Substitutions in a minibinder against a Pandoraea glyoxalase

The target was a glyoxalase from Pandoraea.

Target sequence: MRTYLDAKIMAKSLRERLAREGIDISHAQALESVAAQFGFADWNVLAAKLASAPADGIVFDTVAPIHRIFDEAKAREFYVDFLGFQIDWEHRFAEGMPLYCQVSRAGMTLHLSGHFGDASPGATTFVFMRGVEAYQRDLSGKRYPNMNPGIEALDWGKQMTVTDPFNNRIRFCEPSD

Starting binder sequence: GMTFAEMVELVNEEPFGNDLSEEELDALYERAKAVAEATPDPILREELLEEAKSIFDNFRRYR

Co-folded model of the target and the binder:
Amino acid sequence: MRTYLDAKIMAKSLRERLAREGIDISHAQALESVAAQFGFADWNVLAAKLASAPADGIVFDTVAPIHRIFDEAKAREFYVDFLGFQIDWEHRFAEGMPLYCQVSRAGMTLHLSGHFGDASPGATTFVFMRGVEAYQRDLSGKRYPNMNPGIEALDWGKQMTVTDPFNNRIRFCEPSD
Amino acid sequence: GMTFAEMVELVNEEPFGNDLSEEELDALYERAKAVAEATPDPILREELLEEAKSIFDNFRRYR
Repeated sequence: MRTYLDAKIMAKSLRERLAREGIDISHAQALESVAAQFGFADWNVLAAKLASAPADGIVFDTVAPIHRIFDEAKAREFYVDFLGFQIDWEHRFAEGMPLYCQVSRAGMTLHLSGHFGDASPGATTFVFMRGVEAYQRDLSGKRYPNMNPGIEALDWGKQMTVTDPFNNRIRFCEPSD
Repeated sequence: GMTFAEMVELVNEEPFGNDLSEEELDALYERAKAVAEATPDPILREELLEEAKSIFDNFRRYR
């Protein structure tokens, strides 16, 4: 994440680099150039946006919903073979204990847990995404015997819902423009 | 009595922990329906009965 301080450092670096090539720009010109690179009309607009960044140092990097599973092989079949997620890591607290793992794809992260207390079955995870029609075609092309989801047109977007063997649902939604 | 949430946990465990016949799976479904039917509020009861049906339709999809 870029901060107000980072943007000012970027402007200073730009000015110093151009000066080494014999090109002098003002501090104000450098700030406006940085603002333009972020897609804002001027520095005052960028600075106002950056001033809304958390001042208390609290940053939430990602979220990983936990889905309850009851069969590790069926979970791998659904999440890896069908949905195309990769297993990032697997963990057991001791030999013979239930699996806990992280799976991910395209910036989405889930945890899958065989542990009774970590999650209830029947969870629903809602995912804002782009390319839902391409994903549906990918899934349909796999000819998975247990699931061939369609796309539902809704007022707020296009949605593909999948249900895993354990009754967890994922709603992949591409919002309307 | 058993809550609907406790029944959902049990019904997910049984099919994956045991080799259930179609008759045994039907009996488990009837137990889930009975828990839902014990709900006093008629709107919530109907929603829980629909959820129980959805759960068992999905089990049959993955058998």

All structures and binding outcomes here were computed, and none was measured.

The first mutant carried p.Asn12Arg/p.Glu13Tyr/p.Asn58Lys, and its predicted engagement with the target faded. In the starting binder, Asn12 and Glu13 of helix 1 lay against target Phe70, while Asn58 of helix 3 hydrogen-bonded to target Asn167 and the Asp164 backbone. Longer or positively charged side chains may have fitted poorly, but the mutant could not be placed reliably. The starting design remained the incumbent, the base for further substitutions.

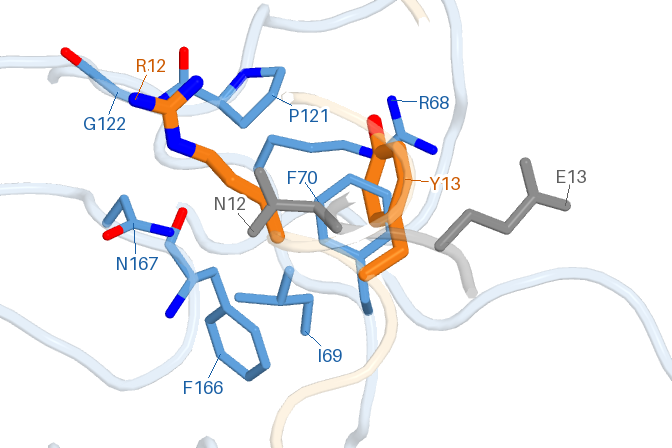
Binder p.Asn12Arg/p.Glu13Tyr overlaid on the earlier pose near target Phe70 and Phe166, with old side chains gray, new ones orange and target residues blue. These views use one predicted model apiece and draw its polar contacts as dashes; some don't hold up in repeat predictions, and the text doesn't count them.

When p.Asn12Met/p.Glu13Gln/p.Phe16Trp was evaluated for binding, the prediction was favorable. Binder Met12 reached beyond target Phe70 to Pro121 and Phe166, a nonpolar patch that plausibly suited methionine better than asparagine. Binder Gln13 stayed against target Phe70, and Trp16 added target Asp71 to its predecessor's contacts. Binder Ser54 also gained a hydrogen bond to target Arg169. All three substitutions were carried forward, sharing the credit.

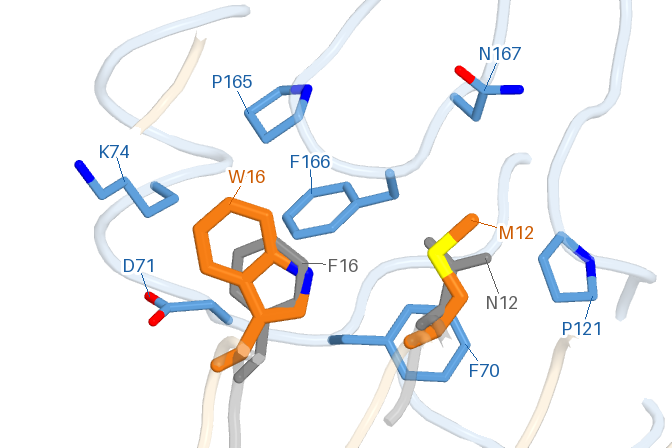
Binder p.Asn12Met/p.Phe16Trp with target Phe70, Asp71, Pro121 and Phe166.

With p.Val8Tyr/p.Ser54Asp/p.Arg61Met, the binder was predicted to bind far less tightly. In the incumbent, Val8 touched target Pro121, Ser54 bonded to target Arg169, and Arg61 rested on target Asn146 and Met147. Tyrosine may have crowded the proline's loop, though no dependable complex emerged to show it.

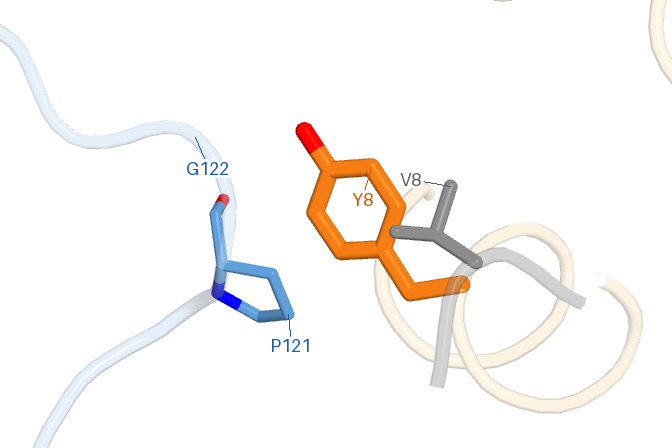
Binder p.Val8Tyr overlaid on the earlier pose beside target Pro121 and Gly122.

Modelling p.Glu51Phe/p.Asn58Glu/p.Tyr62Thr suggested much poorer binding, with no trustworthy placement. Phenylalanine could not keep the salt bridge from binder Glu51 to target Arg169. Threonine was probably too short to replace binder Tyr62, whose ring lay among target residues including Tyr144, Asn146 and Pro165 while its hydroxyl bonded to the Thr163 backbone.

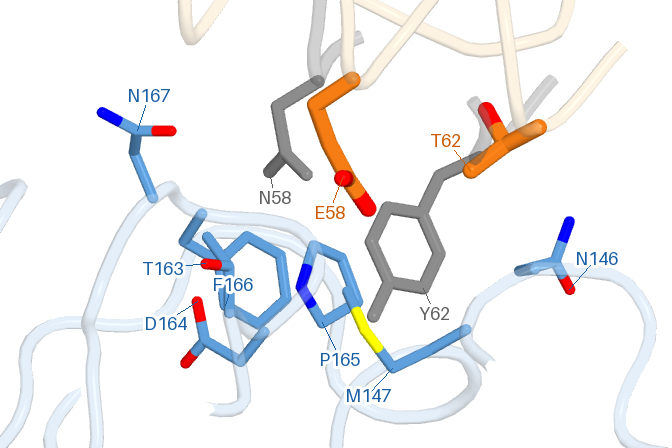
Binder p.Asn58Glu/p.Tyr62Thr overlaid on the earlier pose near target Thr163, Asp164 and Pro165.

The combination p.Glu9Trp/p.Glu51Ile/p.Tyr62Trp was a large predicted loss for binding. It removed the binder's salt bridges from Glu9 to target Arg68 and from Glu51 to target Arg169, along with the Tyr62 hydroxyl. The new geometry was uncertain, but hydrophobic replacements could offer those arginines no countercharge.

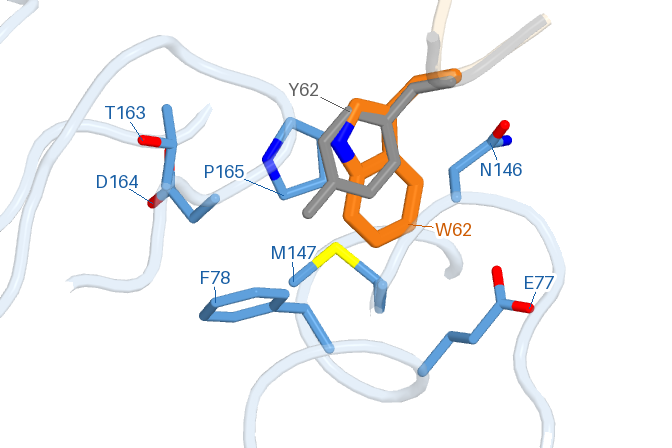
Binder p.Tyr62Trp with target Phe78, Thr163 and Pro165.

The p.Met12Phe/p.Trp16Phe/p.Leu48Asn mutant's modelled engagement with the target intensified. Binder Phe12 covered the same patch as methionine, and the restored Phe16 touched target Phe70 as well as everything tryptophan had reached. Binder residue 48 made no lasting contact in either form, while Tyr62 lost touch with target Phe78 and Met147. The smaller ring at 16 may have seated better, though it was not tested alone. This mutant became the incumbent.

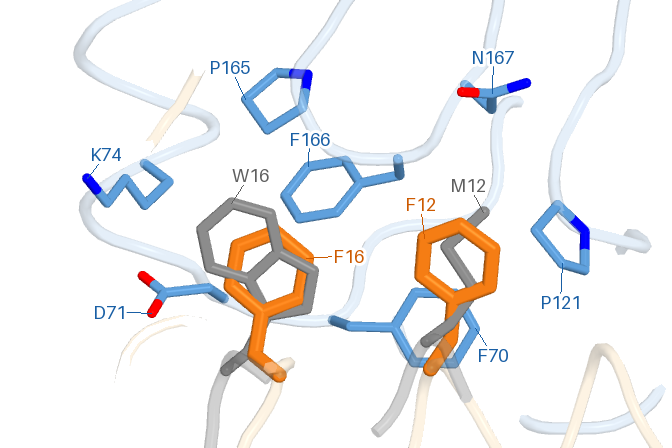
Binder p.Met12Phe/p.Trp16Phe with target Phe70, Lys74, Pro121 and Phe166.

The reversions p.Phe16Trp/p.Asn48Leu were evaluated next, and the computed call on binding was strongly unfavorable. Binder Trp16 again missed target Phe70, Asn58 lost its hydrogen bond to target Asn167, and Arg61 left target Met147. Because Phe12 was still present, the preceding gain probably came from Phe16, Asn48 or both, and both stayed in the incumbent.

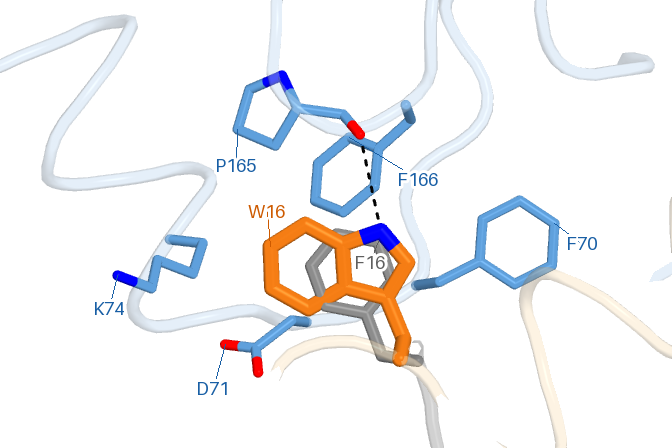
Binder p.Phe16Trp with target Phe70, Asp71, Lys74 and Pro165.

With p.Glu9Gln/p.Phe16Gly/p.Tyr62Met, the binder was expected to hold the target much less tightly, and its position was unresolved. Glutamine removed the charge facing target Arg68, while glycine and methionine removed the binder rings that had met target Pro165. Glycine might also have loosened helix 1.

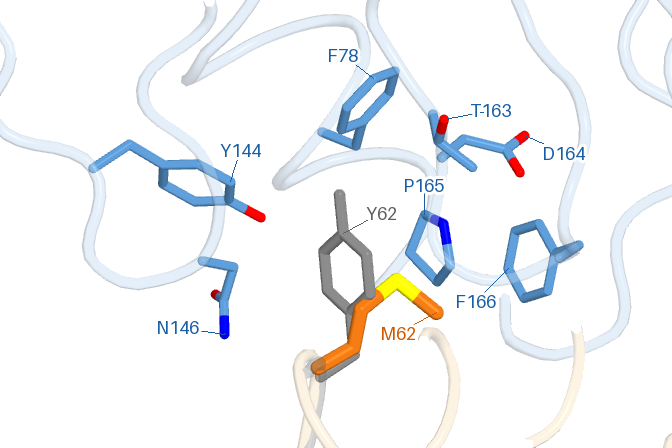
Binder p.Tyr62Met overlaid on the earlier pose near target Tyr144, Thr163 and Pro165.

Calculations on p.Glu51Pro/p.Ile55Val suggested far poorer binding and gave no reliable complex. Binder Ile55 had only grazed target Asn167, whereas Glu51 had paired with target Arg169. Proline was the likelier cause, since it both removes that charge and tends to disrupt a helix.

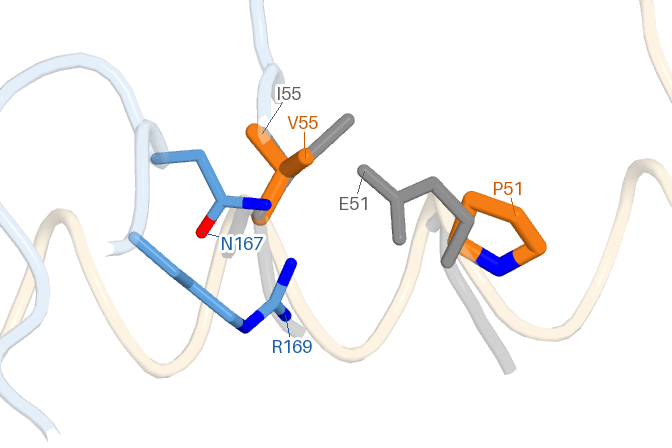
Binder p.Glu51Pro/p.Ile55Val with target Asn167 and Arg169.

Introducing p.Phe12Leu/p.Gln13Tyr/p.Phe16Tyr brought a large loss in predicted binding. All three original binder residues had leaned on target Phe70. Reshaping them together may have spoiled the fit around that ring, but the new contacts could not be established.

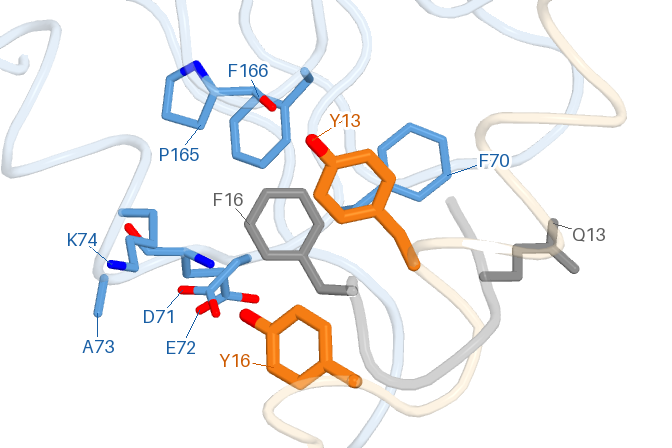
Binder p.Gln13Tyr/p.Phe16Tyr overlaid on the earlier pose near target Phe70, Asp71 and Lys74.

For p.Ile55Val/p.Tyr62Trp, predicted engagement faded sharply. Binder Val55 touched target Asn167. Binder Trp62 kept target Pro165 and met Glu77, Phe78 and Met147, with a backbone hydrogen bond to Lys74. However, it gave up tyrosine's contacts with target Tyr144, Asn146 and Asp164 and the bond to the Thr163 backbone. The larger ring's new contacts apparently did not repay those losses.

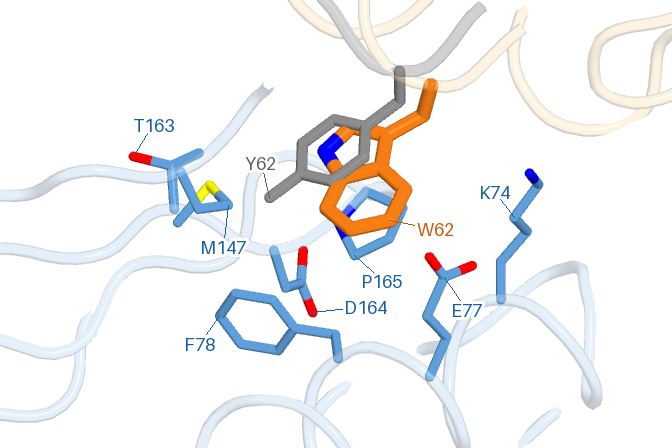
Binder p.Tyr62Trp with target Lys74, Glu77, Phe78 and Met147.

Evaluation of p.Glu9Met/p.Phe16Tyr returned a strongly unfavorable binding prediction, without a convincing pose. Methionine could not reproduce the salt bridge from binder Glu9 to target Arg68, and tyrosine added a polar hydroxyl to a ring that had rested against target Pro165 and Phe166. Either could have been costly.

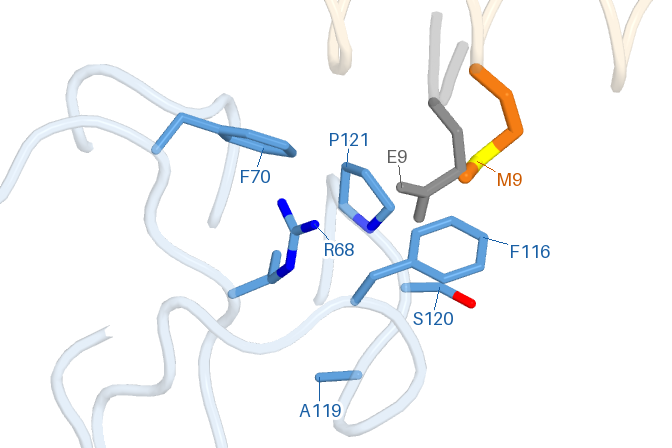
Binder p.Glu9Met with target Arg68, Phe70 and Phe116.

With p.Glu9Lys/p.Phe12Leu/p.Asn18Thr, the modelled binder appeared to bind far less tightly. Binder Lys9 would be expected to repel target Arg68, and Leu12 offered the target's Phe70 patch a smaller, branched surface. Binder Asn18, in a loop, had made no persistent contact. The mutant's placement was too uncertain to confirm either explanation.

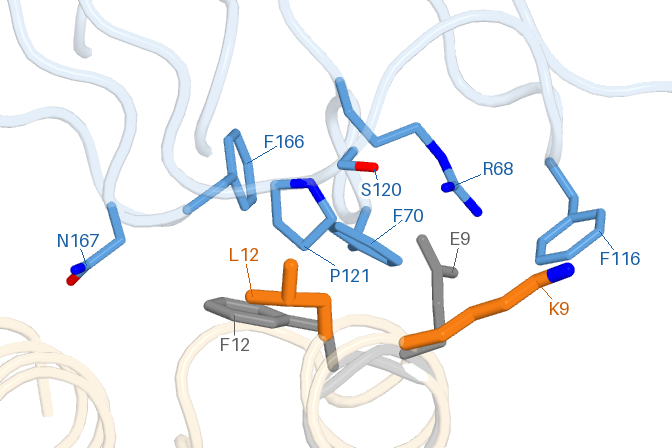
Binder p.Glu9Lys/p.Phe12Leu overlaid on the earlier pose near target Arg68, Phe70 and Pro121.

Modelling p.Phe12Met/p.Phe16His pointed to much poorer binding and left the complex unresolved. Methionine had already been accommodated at binder position 12, so suspicion fell on histidine, a smaller and more polar ring than the one that had met target Phe70, Pro165 and Phe166.

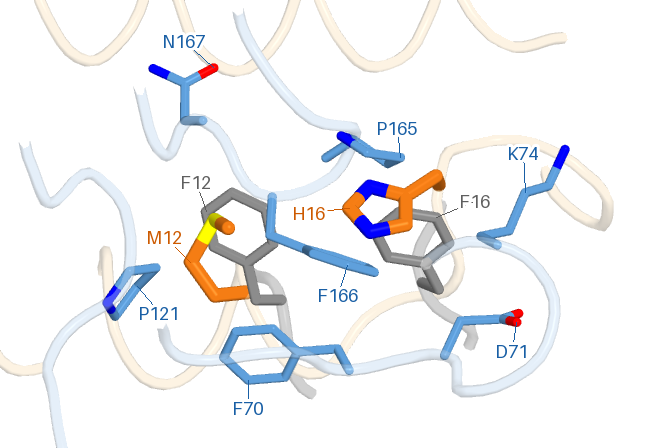
Binder p.Phe12Met/p.Phe16His overlaid on the earlier pose near target Phe70, Pro165 and Phe166.

The pair p.Arg61Lys/p.Tyr62His was a predicted loss for binding. Binder Lys61 still touched target Asn146 but lost the backbone hydrogen bond to it and the contact with Met147. Binder His62 preserved the bond to the target's Thr163 backbone and gained Lys74 and Phe78, yet no longer reached Tyr144 or Asn146. Keeping that bond seemed insufficient without the surrounding packing.

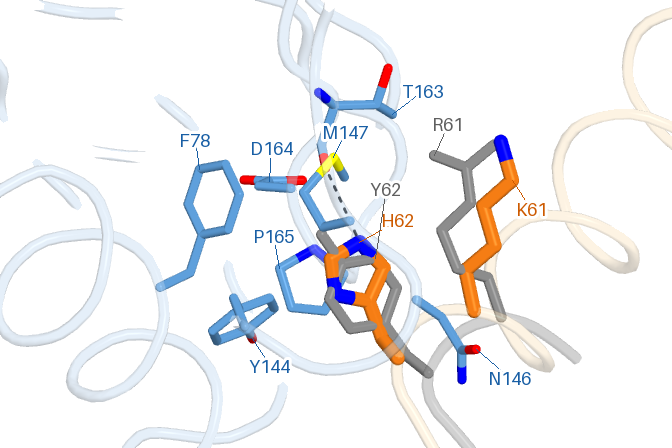
Binder p.Arg61Lys/p.Tyr62His with target Tyr144, Asn146, Met147 and Thr163.

The p.Phe12Met/p.Pro15Leu mutant's predicted engagement intensified greatly, and it became the incumbent. Binder Met12 kept target Phe70, Pro121 and Phe166, and residue 15 had no stable target contact before or after. Farther away, binder Ile55 settled against target Asn167 and Tyr62 regained target Phe78 and Met147, although Arg61 lost its backbone bond to target Asn146. Contacts at the substituted sites did not explain the gain. Replacing proline may have regularized helix 1 and improved how the whole binder sat.

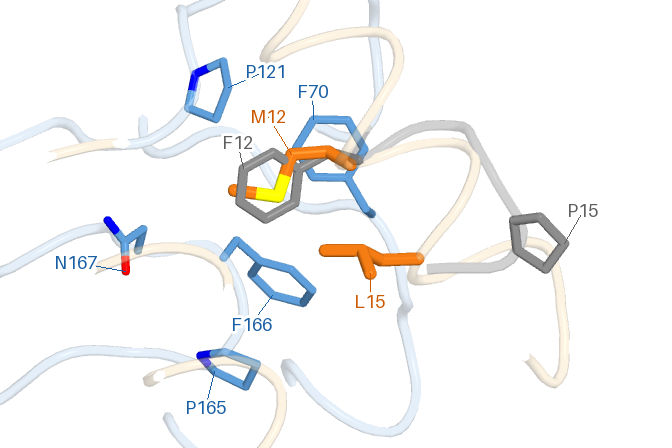
Binder p.Phe12Met/p.Pro15Leu with target Phe70, Pro121 and Phe166.

With p.Met12Val/p.Ile55Leu/p.Tyr62Met, the binder was predicted to bind much more weakly and had no well-defined pose. Valine probably lacked methionine's reach across the target's Phe70 patch, leucine altered the shape facing target Asn167, and binder Met62 supplied neither tyrosine's ring nor its hydroxyl.

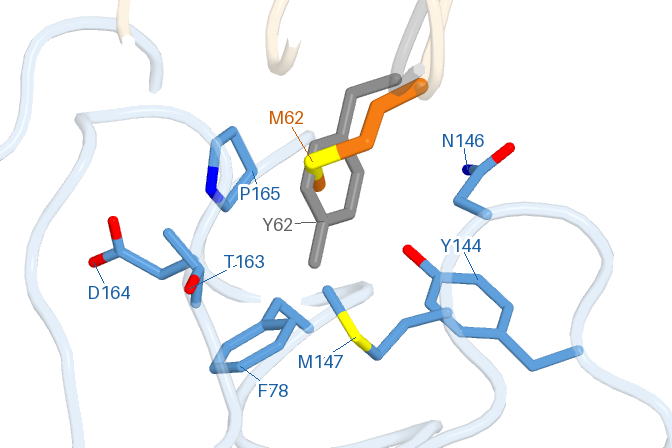
Binder p.Tyr62Met overlaid on the earlier pose near target Phe78, Tyr144 and Thr163.

For p.Met12Tyr/p.Phe16Tyr/p.Tyr62Trp, the computed verdict on binding was unfavorable. Binder Tyr12 and Tyr16 formed hydrogen bonds to the target backbone at Phe166 and Pro165, respectively. However, Tyr16 left target Lys74, Trp62 lost target Tyr144 and Thr163, and binder Ser54 and Ile55 lost their contacts with target Arg169 and Asn167. The added hydrogen bonds apparently could not offset what was displaced.

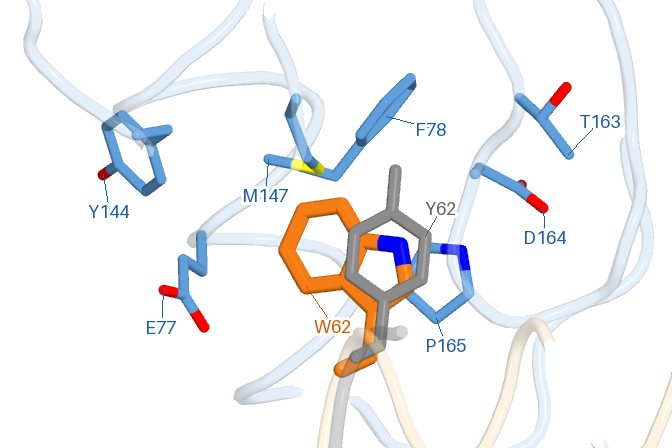
Binder p.Tyr62Trp with target Glu77, Phe78, Tyr144 and Thr163.

Calculations on p.Met12Phe/p.Ala27Glu suggested essentially unchanged binding, so the incumbent stayed. Binder Phe12 touched the same target residues as methionine, position 27 in helix 2 made no steady contact either way, and Ile55 slipped off target Asn167. Methionine and phenylalanine thus looked interchangeable at 12, pointing indirectly to Leu15 as the source of the earlier large gain.

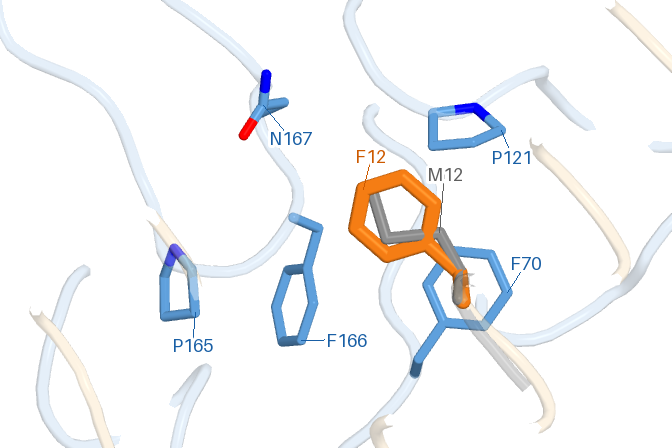
Binder p.Met12Phe with target Phe70, Pro121 and Phe166.

The best design overall was therefore the p.Phe12Met/p.Pro15Leu mutant, which differed from the start by p.Asn12Met/p.Glu13Gln/p.Pro15Leu/p.Leu48Asn. Its interface was modelled with confidence, and its predicted binding was far better than the starting design's.

Final binder sequence: GMTFAEMVELVMQELFGNDLSEEELDALYERAKAVAEATPDPILREENLEEAKSIFDNFRRYR

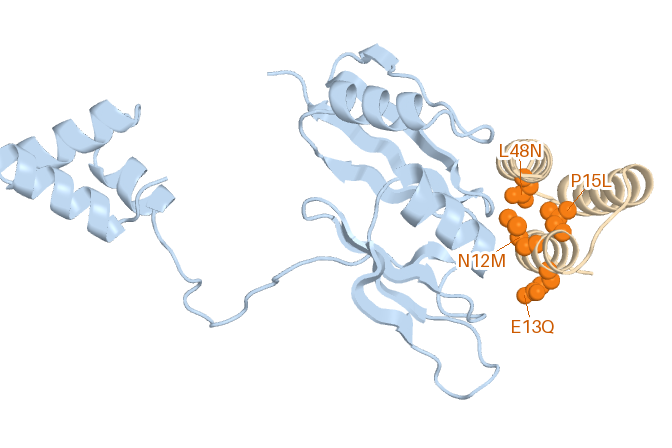
The final complex, with the target pale blue, the binder pale orange and side chains that differ from the start as orange spheres.

On binder helix 1, the predictions favored nonpolar cover for target Phe70, Pro121, Pro165 and Phe166: methionine or phenylalanine at 12 and phenylalanine at 16, with Gln13 alongside. On helix 3 they favored Tyr62, which combined broad ring packing with a hydrogen bond to the target's Thr163 backbone. Binder Glu9 and Glu51 supplied negative charges for target Arg68 and Arg169. Small polar Ser54 and Asn58 bonded to target Asn167, Ile55 packed against it, and Arg61 lay along target Asn146 and Met147. The favored design also carried Leu15 and Asn48, neither in steady contact with the target.

The predictions disfavored mutants that removed either salt bridge, replaced Tyr62, put leucine or valine at 12, or placed proline at 51. Once Phe16 was restored, every mutant that replaced it also fared worse. Because substitutions always came in groups, these preferences remained inferences, best supported where they recurred: an acid at 9 and 51, phenylalanine at 16 and tyrosine at 62.